The target is a hydrogenase maturation protease from Campylobacterales.

Target sequence: MRVIIGYGNELRGEDAFGVDTIKKLQKLCLKNTKLISMHQLTPEIVLELLEADEIIFIDACYNEKNHYALACSLTEQNTSNLSHHISPKTIIHMLKSLYANEPKFFIYSMMSKNFDEIEDIKRYNECVDSVAEKLAPKVDKAIFG

Starting antibody Fv, numbered sequentially along each chain: VH: QVQLQESGPGLVKPSETLSLTCTVSGFSVRDYYWHWVRQAPGKGLEWLGVIGLKGGTVYNTPFTSRLTISVDTSKNQFSLKLSSVTAADTAVYYCARSENSVFDHWGQGTLVTVSS VL: EIVLTQSPDFQSVTPKEKVTITCRASQSVHNYLHWYQQKPDQSPKLLIKHASTLESGIPSRFSGSGSGTDFTLTINSLEAEDAATYYCQQSFILPNTFGQGTKLEIK

Computed backbone of the complex, before any changes:
């Protein structure tokens, strides 16, 4: 089973990216996929991941230079060691430590410099659509347009 | 009003199983994470474990072999069973709700004494 | 496991004084640190969430600060009803852990 987790603060502009991407994915009929939206990662989320063989994390990451750049990586796109959030790697580590479970995981991040508002709604929505299109299976068609 | 209430026997014999139930009103047990925390007389708080939305559990390391937390959604309850108890398990047992990893609602606590 | 160490273990204080309680984590918990008040024979009560956010209904004389490994709970003008034991708790990594507690008494 694939689990896709979009997280961020919906009240802080472009920090809603993970949550908004989940909203887009919910309109698709994705097979064998569980969708989760949350304000921020917490350690209890591991209890929702016990059956996952692949986990995809979607967030926004602060970056002054590369606004609206998209990244896919095995590491968080945080440029500071003083992160205020539980990282995807921390979640993956707990799954291994507590349950001996080692799913594949990927982190999709939109680079953002505006956590007060959505600065360019067209560019923002293009980022949402790009991630959603990449995560949709090629044989599953969008049911809703 | 959200309310959590612990119930169960106040006295348990050594080597037997301690069994407690937390009854939840005001919210569905399906919507939150539910914890057990205990406090030995005159001691600090000790986290025991958590049960998730689909029944997955994490237990504190000293309890992994003795502790079972379960949920009954039809009764809106979750429960604790602690096997092979000793006098060291004498404590006030609290149930608690977490939201965003914070314990924002607690039961009143129930004292369980382990004695012959 | 993350160990939380509170200081002091016990403090006898005069009303109206400023009281400071510290909590030190054995590794960074970022802002996933919370403060609880427990009066005798009562359940714990949430005061501060995520290091510095005051819980609704808690008097403004309570405040929290810090991040990473070093955290402080402050009572700016102690009242008699604040005599209690105070606990910090981290929620960054399971298992959740509590500090050993700080007992405040009124002189």
């Amino acid at each position: 089973m694939r689990v896709i987790i979009g997280y961020g603060n919906e009240l802080r502009g472009e920090d809603a990216f993970g949550v908004d991407t989940i909203k887009k994915l919910q309109k698709l009929c994705l097979k064998n996929t569980k969708l989760i939206s949350m304000h921020q990662l917490t350690p209890e989320i591991v209890l929702e991941l016990l059956e996952a063989d692949e986990i995809i994390f979607i967030d926004a990451c602060y970056n002054e230079k590369n606004h609206y750049a998209l990244a896919c990586s095995l590491t968080e796109q945080n440029t500071s060691n003083l992160s205020h959030h539980i990282s995807p790697k921390t979640i993956i580590h707990m799954l291994k430590s507590l349950y001996a479970n080692e799913p594949k995981f990927f982190i999709y991040s939109m680079m953002s410099k505006n956590f007060d508002e959505i600065e360019d709604i067209k560019r923002y929505n293009e980022c949402v659509d790009s991630v959603a299109e990449k995560l949709a299976p090629k044989v599953d068609k969008a049911i809703f347009g | 009003q959200v309310q959590l209430q612990e119930s169960g026997p106040g006295l348990v014999k050594p080597s037997e199983t301690l069994s407690l139930t937390c009854t939840v009103s005001g919210f569905s047990v399906r919507d939150y994470y539910w914890h057990w925390v205990r406090q030995a007389p005159g001691k600090g708080l000790e986290w025991l474990g958590v049960i998730g939305l689909k029944g997955g559990t994490v237990y504190n390391t000293p309890f992994t072999s003795r502790l079972t937390i379960s949920v009954d959604t039809s009764k809106n309850q979750f429960s604790l069973k602690l096997s092979s108890v000793t006098a060291a398990d004498t404590a006030v047992y609290y149930c608690a709700r977490s939201e965003n990893s914070v314990f924002d609602h607690w039961g009143q606590g129930t004292l369980v004494t382990v004695s012959s | 496991e993350i160990v939380l160490t509170q200081s002091p273990d016990f403090q006898s204080v005069t009303p109206k004084e400023k009281v400071t309680i510290t909590c030190r984590a054995s590794q960074s918990v970022h802002n996933y640190l919370h403060w609880y008040q427990q009066k005798p024979d009562q359940s714990p009560k949430l005061l501060i969430k995520h290091a510095s956010t005051l819980e609704s209904g808690i008097p403004s004389r309570f405040s929290g600060s810090g991040s990473g490994t070093d955290f402080t709970l402050t009572i700016n003008s102690l009242e008699a009803e604040d005599a209690a034991t105070y606990y910090c708790q981290q929620s960054f990594i399971l298992p959740n852990t509590f500090g050993q507690g700080t007992k405040l008494e009124i002189k």

All structures and effects on binding described here are computed predictions, plausible but unmeasured.

## Design 1: light S91G

Predicted binding of the light S91G variant is on a par with the starting design, which remains the current lead. Light Ser91, in CDR-L3, only grazes target Pro43 and Ile86, and glycine still brushes Pro43. The serine side chain appears to contribute little.

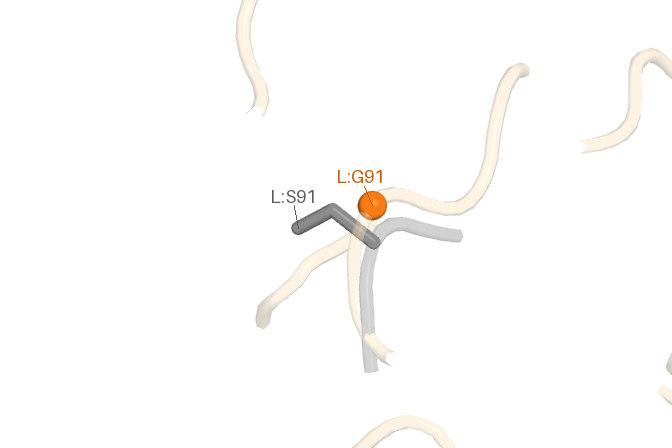
Light S91G, with no target residue near enough to draw; close-ups show the old side chain gray, the new one orange and target residues blue. Throughout, dashed lines are the polar contacts of just the one model drawn; the text follows the consensus of the predictions, so the two can differ.

## Design 2: heavy V50L, I51W and G56M

Following heavy V50L, I51W and G56M, predicted binding is greatly reduced. In the current lead, all three CDR-H2 positions meet target Leu47: heavy Val50 packs against it, while Ile51 and Gly56 touch it lightly. The variant cannot be placed reliably on the target. Enlarging all three may crowd the loop, but no single substitution can be blamed.

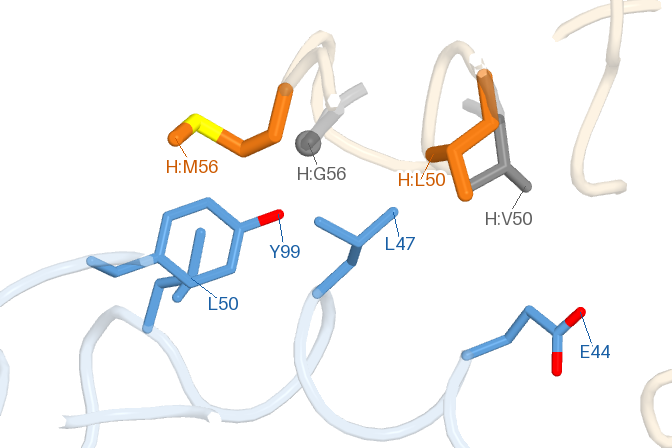
Heavy G56M and V50L beside target Glu44, Leu47, Leu50 and Tyr99.

## Design 3: light Y32T

The modelled affinity with light Y32T roughly equals that of the current lead, and the substitution is not kept. Light Tyr32, in CDR-L1, hydrogen-bonds to the backbone of target Leu41 and Ile86 and rests against His85 and Ile86. Threonine holds no lasting contact. Gains elsewhere may compensate, as heavy Ser101 bonds to target Glu44 and light Phe92 meets target Thr90.

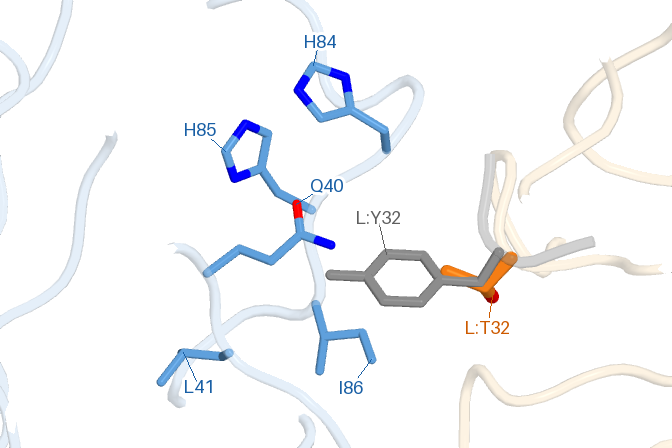
Light Y32T beside target Gln40, Leu41, His84, His85 and Ile86.

## Design 4: heavy G56V

Heavy G56V sharply reduces predicted binding. Heavy Gly56 skims target Leu47 and Leu50, and with valine no dependable binding pose emerges. This part of CDR-H2 may lack room for a branched side chain, or need a backbone shape that favors glycine. Either could also apply to the methionine in design 2.

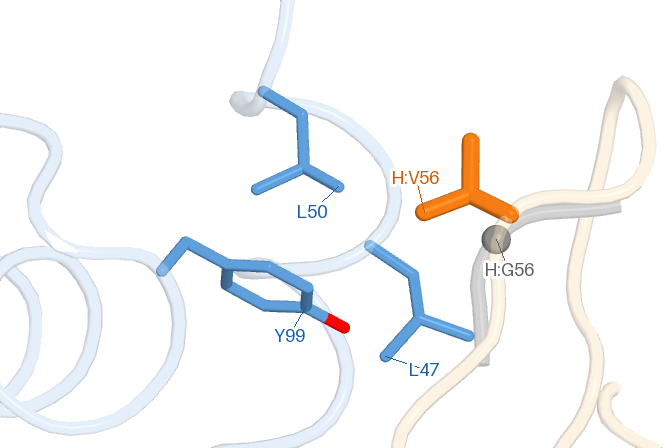
Heavy G56V beside target Leu47, Leu50 and Tyr99.

## Design 5: heavy I51N

For heavy I51N, the computed result is a loss of binding relative to the current lead. Heavy Ile51 scarcely reaches target Leu47, and the variant's pose is uncertain, so contacts explain little. The isoleucine may support CDR-H2 through hydrophobic packing that asparagine cannot supply.

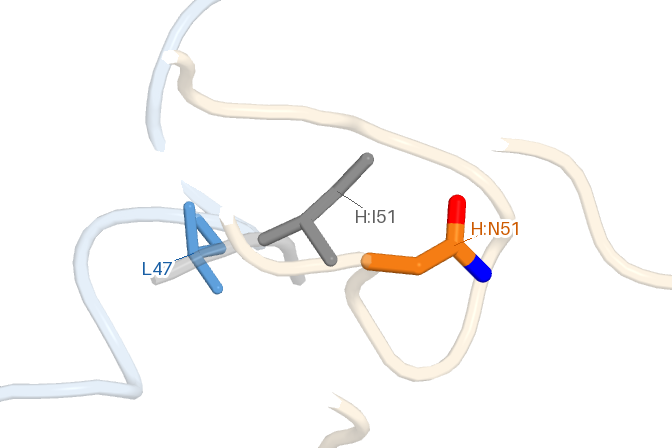
Heavy I51N beside target Leu47.

## Design 6: light H30I, I93L and L94P

After light H30I, I93L and L94P, predicted binding falls steeply. In the current lead, light His30 of CDR-L1 bonds to the backbone of target Ser83 and lies against Ser83 and His84. In CDR-L3, light Ile93 and Leu94 meet target Met94 and Pro43, respectively. The variant has no trustworthy pose. Losing the histidine's bond or constraining the loop with proline could each contribute.

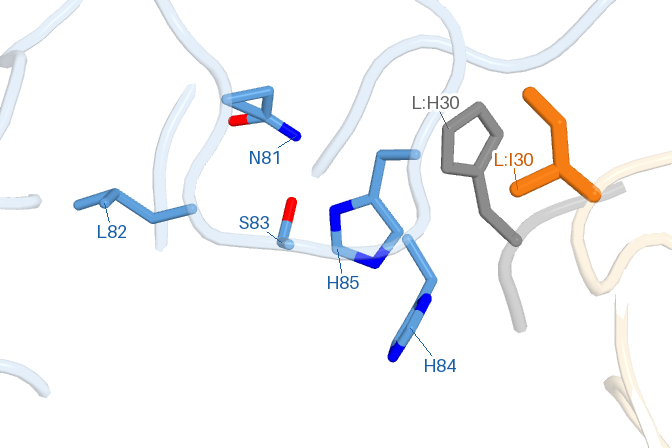
Light H30I beside target residues Asn81 to His85.

## Design 7: light L94F

The predicted affinity conferred by light L94F exceeds that of the current lead, and the substitution is carried forward. Where leucine packs against target Pro43, phenylalanine also covers Glu44. Heavy Tyr33 gains a hydrogen bond to that glutamate's backbone and heavy His35 one to its side chain, although heavy Val58 loses its packing against target Leu47 and Tyr99. The broader ring seems to fit this end of the target helix more fully.

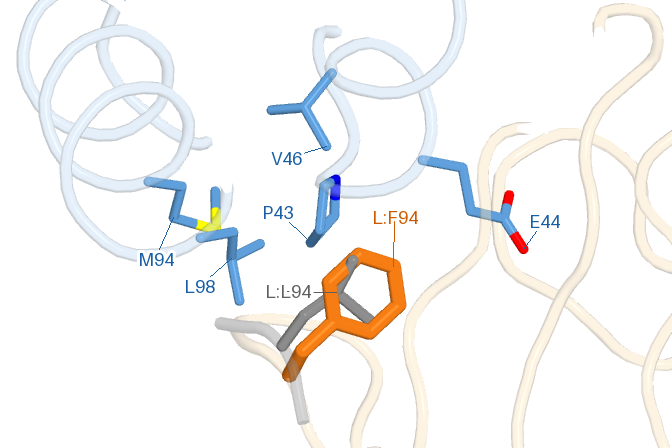
Light L94F beside target Pro43, Glu44, Val46, Met94 and Leu98.

## Design 8: light I93L

Light I93L leaves predicted binding essentially as it was and is not adopted. Light Ile93 now only brushes target Pro43 and Met94. Leucine sits more closely against Met94, to no evident benefit. This tolerance points toward the other substitutions in design 6, though the background differs.

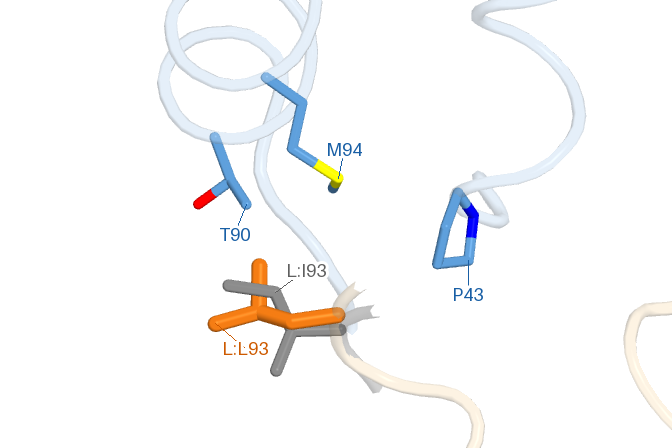
Light I93L beside target Pro43, Thr90 and Met94.

## Design 9: light Y32S

The light Y32S variant shows a loss of modelled binding. In the current lead, light Tyr32 spreads across target Gln40, Leu41, Thr42, His85 and Ile86 and retains its backbone hydrogen bonds. Serine keeps none of this, and the bonds from heavy Tyr33 and His35 to target Glu44 also disappear. The starting design lacks those heavy-chain bonds and has less tyrosine packing, which may explain why it tolerates threonine.

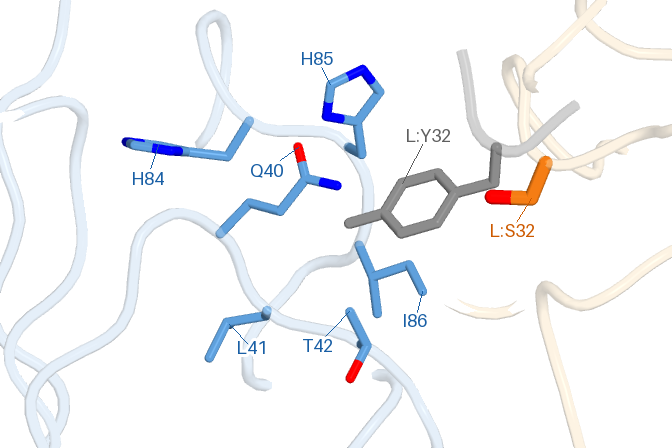
Light Y32S beside target Gln40 to Thr42 and His84 to Ile86.

## Design 10: light Y32N

Following light Y32N, predicted binding is reduced. Asparagine just reaches target His85 and Ile86, without reproducing the tyrosine's packing or hydrogen bonds. Heavy Tyr33 and His35 again lose their bonds to target Glu44. In this background, a small polar group seems a poor replacement for a ring.

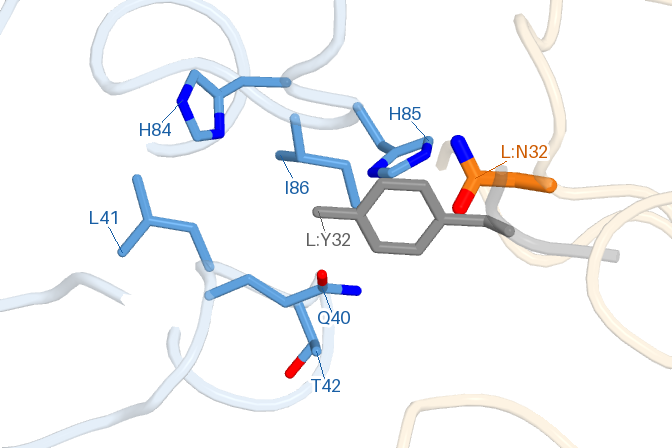
Light Y32N beside target Gln40 to Thr42 and His84 to Ile86.

## Design 11: light Y32W

The computed affinity with light Y32W surpasses that of the current lead, and the variant takes its place. Tryptophan gives up the tyrosine's backbone bonds and settles against target Thr42, Pro43 and His84 as the pose shifts. Heavy Val58 regains target Leu47 and heavy Ser101 bonds to the backbone of target Glu44, while heavy Thr57 loses its bond to target Tyr99. The like charges of heavy Lys54 and target Lys34 also separate. Aromatic surface may matter more here than the hydroxyl, though the gain could come partly from the repositioning.

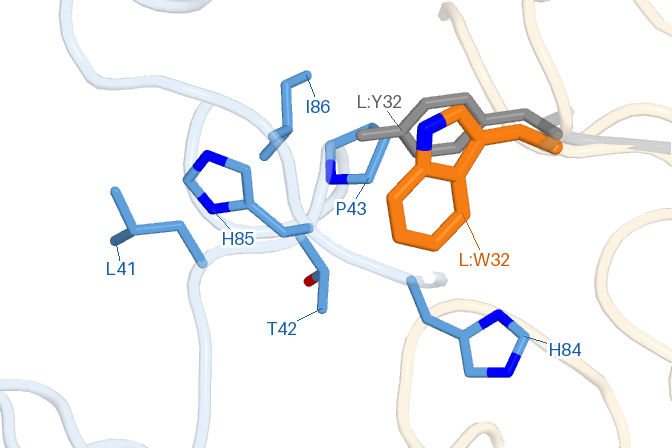
Light Y32W, with the old binder laid onto the new pose, beside target Leu41 to Pro43 and His84 to Ile86.

## Design 12: heavy K54S, V58I and F103I

Together, heavy K54S, V58I and F103I boost predicted binding, and all three enter the current lead. In CDR-H2, heavy Lys54 lies against target Lys34, whereas serine hydrogen-bonds to both Lys34 and Glu48. A neutral hydroxyl can partner either charge. Heavy Ile58 extends the valine's packing from target Leu47 to Leu50 and Tyr99. Neither residue at heavy position 103, in CDR-H3, contacts the target steadily, but nearby Asn100 and Ser101 gain backbone bonds to target Glu44 as heavy His35 lets go of it. Each substitution's share of the improvement is unknown.

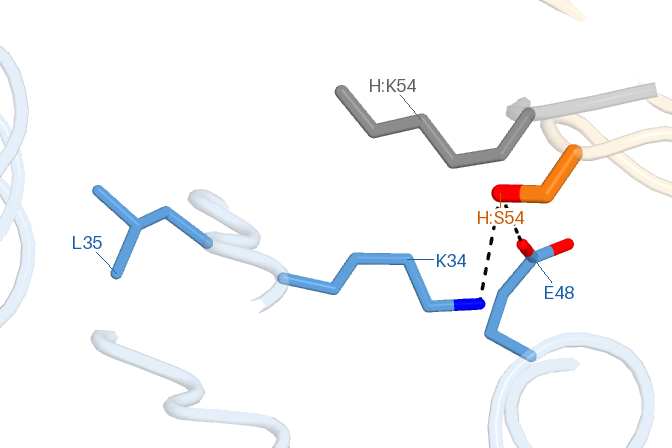
Heavy K54S beside target Lys34, Leu35 and Glu48.

## Design 13: heavy S98R

For heavy S98R, the predicted result is weaker binding than in the current lead. Arginine replaces this CDR-H3 serine's hydrogen bond to target Glu44 with packing and a salt bridge. Heavy Ser101 gains a bond to the glutamate's side chain but loses those to its backbone and to target Thr42, and heavy Asn100 loses its bond to the glutamate. The charge pair apparently does not repay the disturbance to a compact polar network.

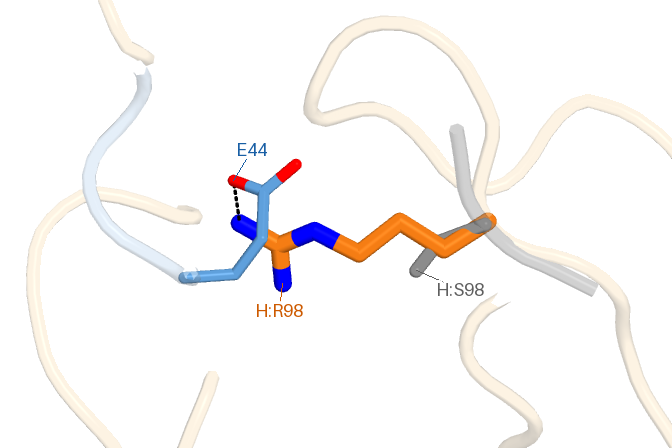
Heavy S98R beside target Glu44.

## Design 14: light S91N

With light S91N, modelled binding declines. Asparagine, like serine, only grazes target Pro43. Elsewhere, heavy His35 replaces Asn100 as a partner of target Glu44, heavy Ile58 loses target Leu50, and light Ile93 loses target Leu98. Since glycine is tolerated in design 1, extra bulk here may unsettle the wider interface.

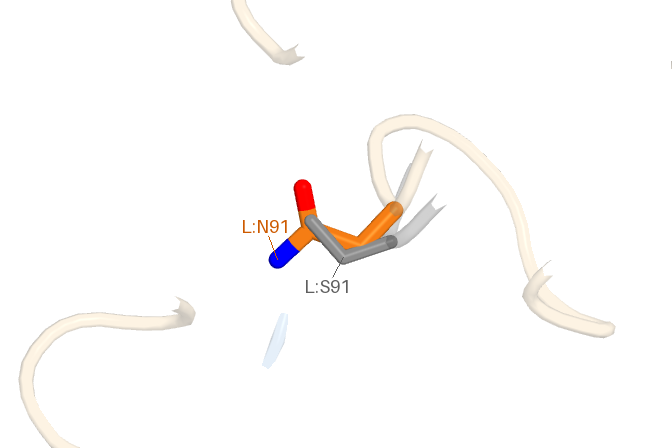
Light S91N, with no target residue near enough to draw.

## Design 15: heavy L53R

The expected affinity with heavy L53R about matches that of the current lead, which stands. Arginine loses the leucine's packing against target Glu48 but preserves the hydrogen bond to it from the CDR-H2 backbone. The main chain seems to matter more here than the side chain.

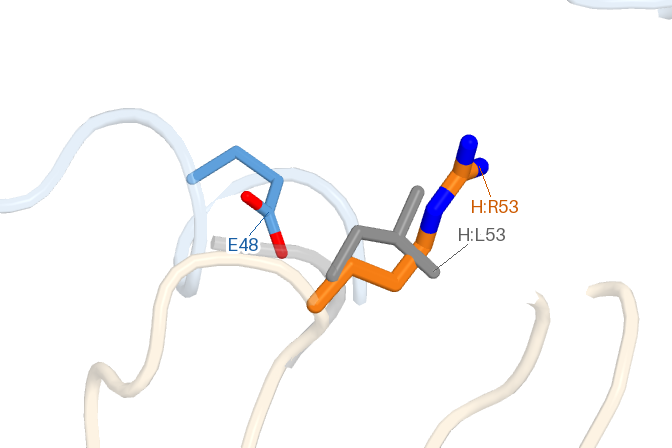
Heavy L53R beside target Glu48.

## Design 16: heavy R30S

Heavy R30S leaves computed binding much the same and is not retained. Neither residue at this CDR-H1 position makes lasting contact with the target, which is consistent with the charge being dispensable.

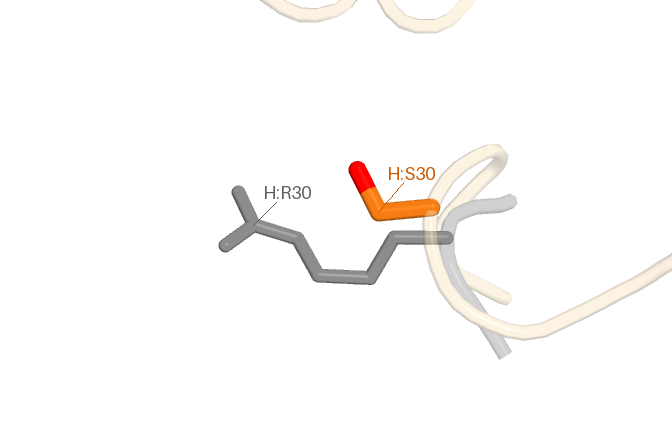
Heavy R30S, with no target residue near enough to draw.

## Design 17: light N31S

The light N31S variant is level with the current lead in predicted binding, so asparagine stays. Light Asn31, in CDR-L1, hydrogen-bonds to target His84 and the backbone of Ser83, and serine does neither. The contacts do not explain the tolerance, although water may satisfy these groups equally well.

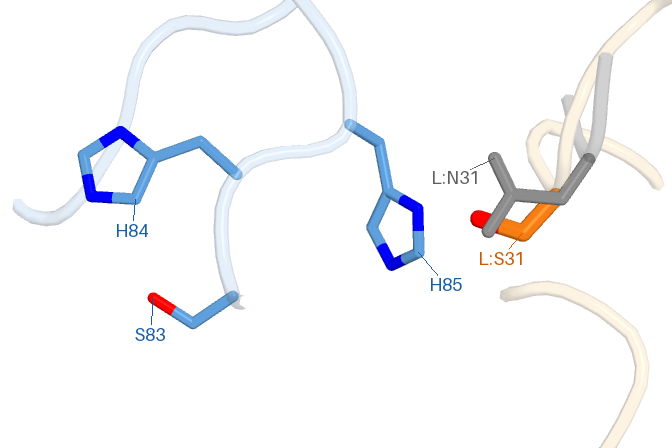
Light N31S beside target Ser83, His84 and His85.

## The final design

The best design overall is design 12, which carries light Y32W and L94F with heavy K54S, V58I and F103I. It is predicted to bind far better than the start, through a confidently modelled interface.

Final sequence: VH: QVQLQESGPGLVKPSETLSLTCTVSGFSVRDYYWHWVRQAPGKGLEWLGVIGLSGGTIYNTPFTSRLTISVDTSKNQFSLKLSSVTAADTAVYYCARSENSVIDHWGQGTLVTVSS VL: EIVLTQSPDFQSVTPKEKVTITCRASQSVHNWLHWYQQKPDQSPKLLIKHASTLESGIPSRFSGSGSGTDFTLTINSLEAEDAATYYCQQSFIFPNTFGQGTKLEIK

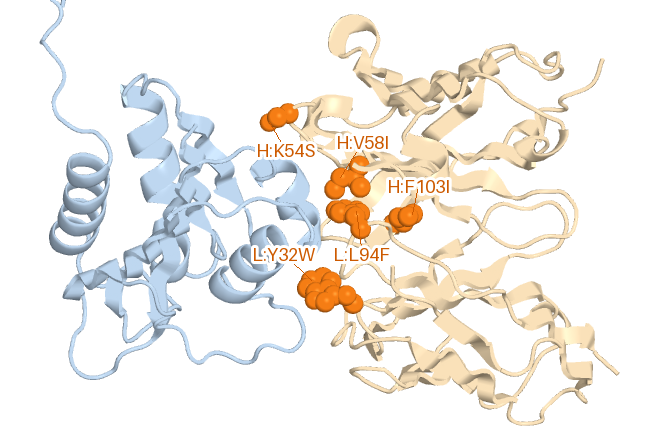
The final complex, with the target pale blue, the binder pale orange and side chains that differ from the start as orange spheres.

## What the target wants

The predictions favor a binder that surrounds the target helix from Pro43 to Glu48, meeting its acidic residues with neutral hydrogen-bonding groups. Heavy Ser98 and the backbone of Asn100 and Ser101 serve target Glu44. Heavy Tyr33, Ser54 and the backbone at position 53 serve target Glu48.

For the nonpolar surface, they favor aromatic side chains on the light chain: Trp32 against target Thr42 and Pro43, and Phe94 against target Val46, Leu47 and Tyr99. Aliphatic heavy Val50 and Ile58 complete the cover of target Leu47, although heavy Ile58 and Ser54 are supported only as part of a combined change.

The predictions argue against added bulk at heavy Gly56 and light Ser91, a polar replacement for heavy Ile51, and small polar residues at light position 32 once light Phe94 is present. They also disfavor arginine at heavy position 98, where a small serine appears to suit target Glu44 better than a salt bridge does.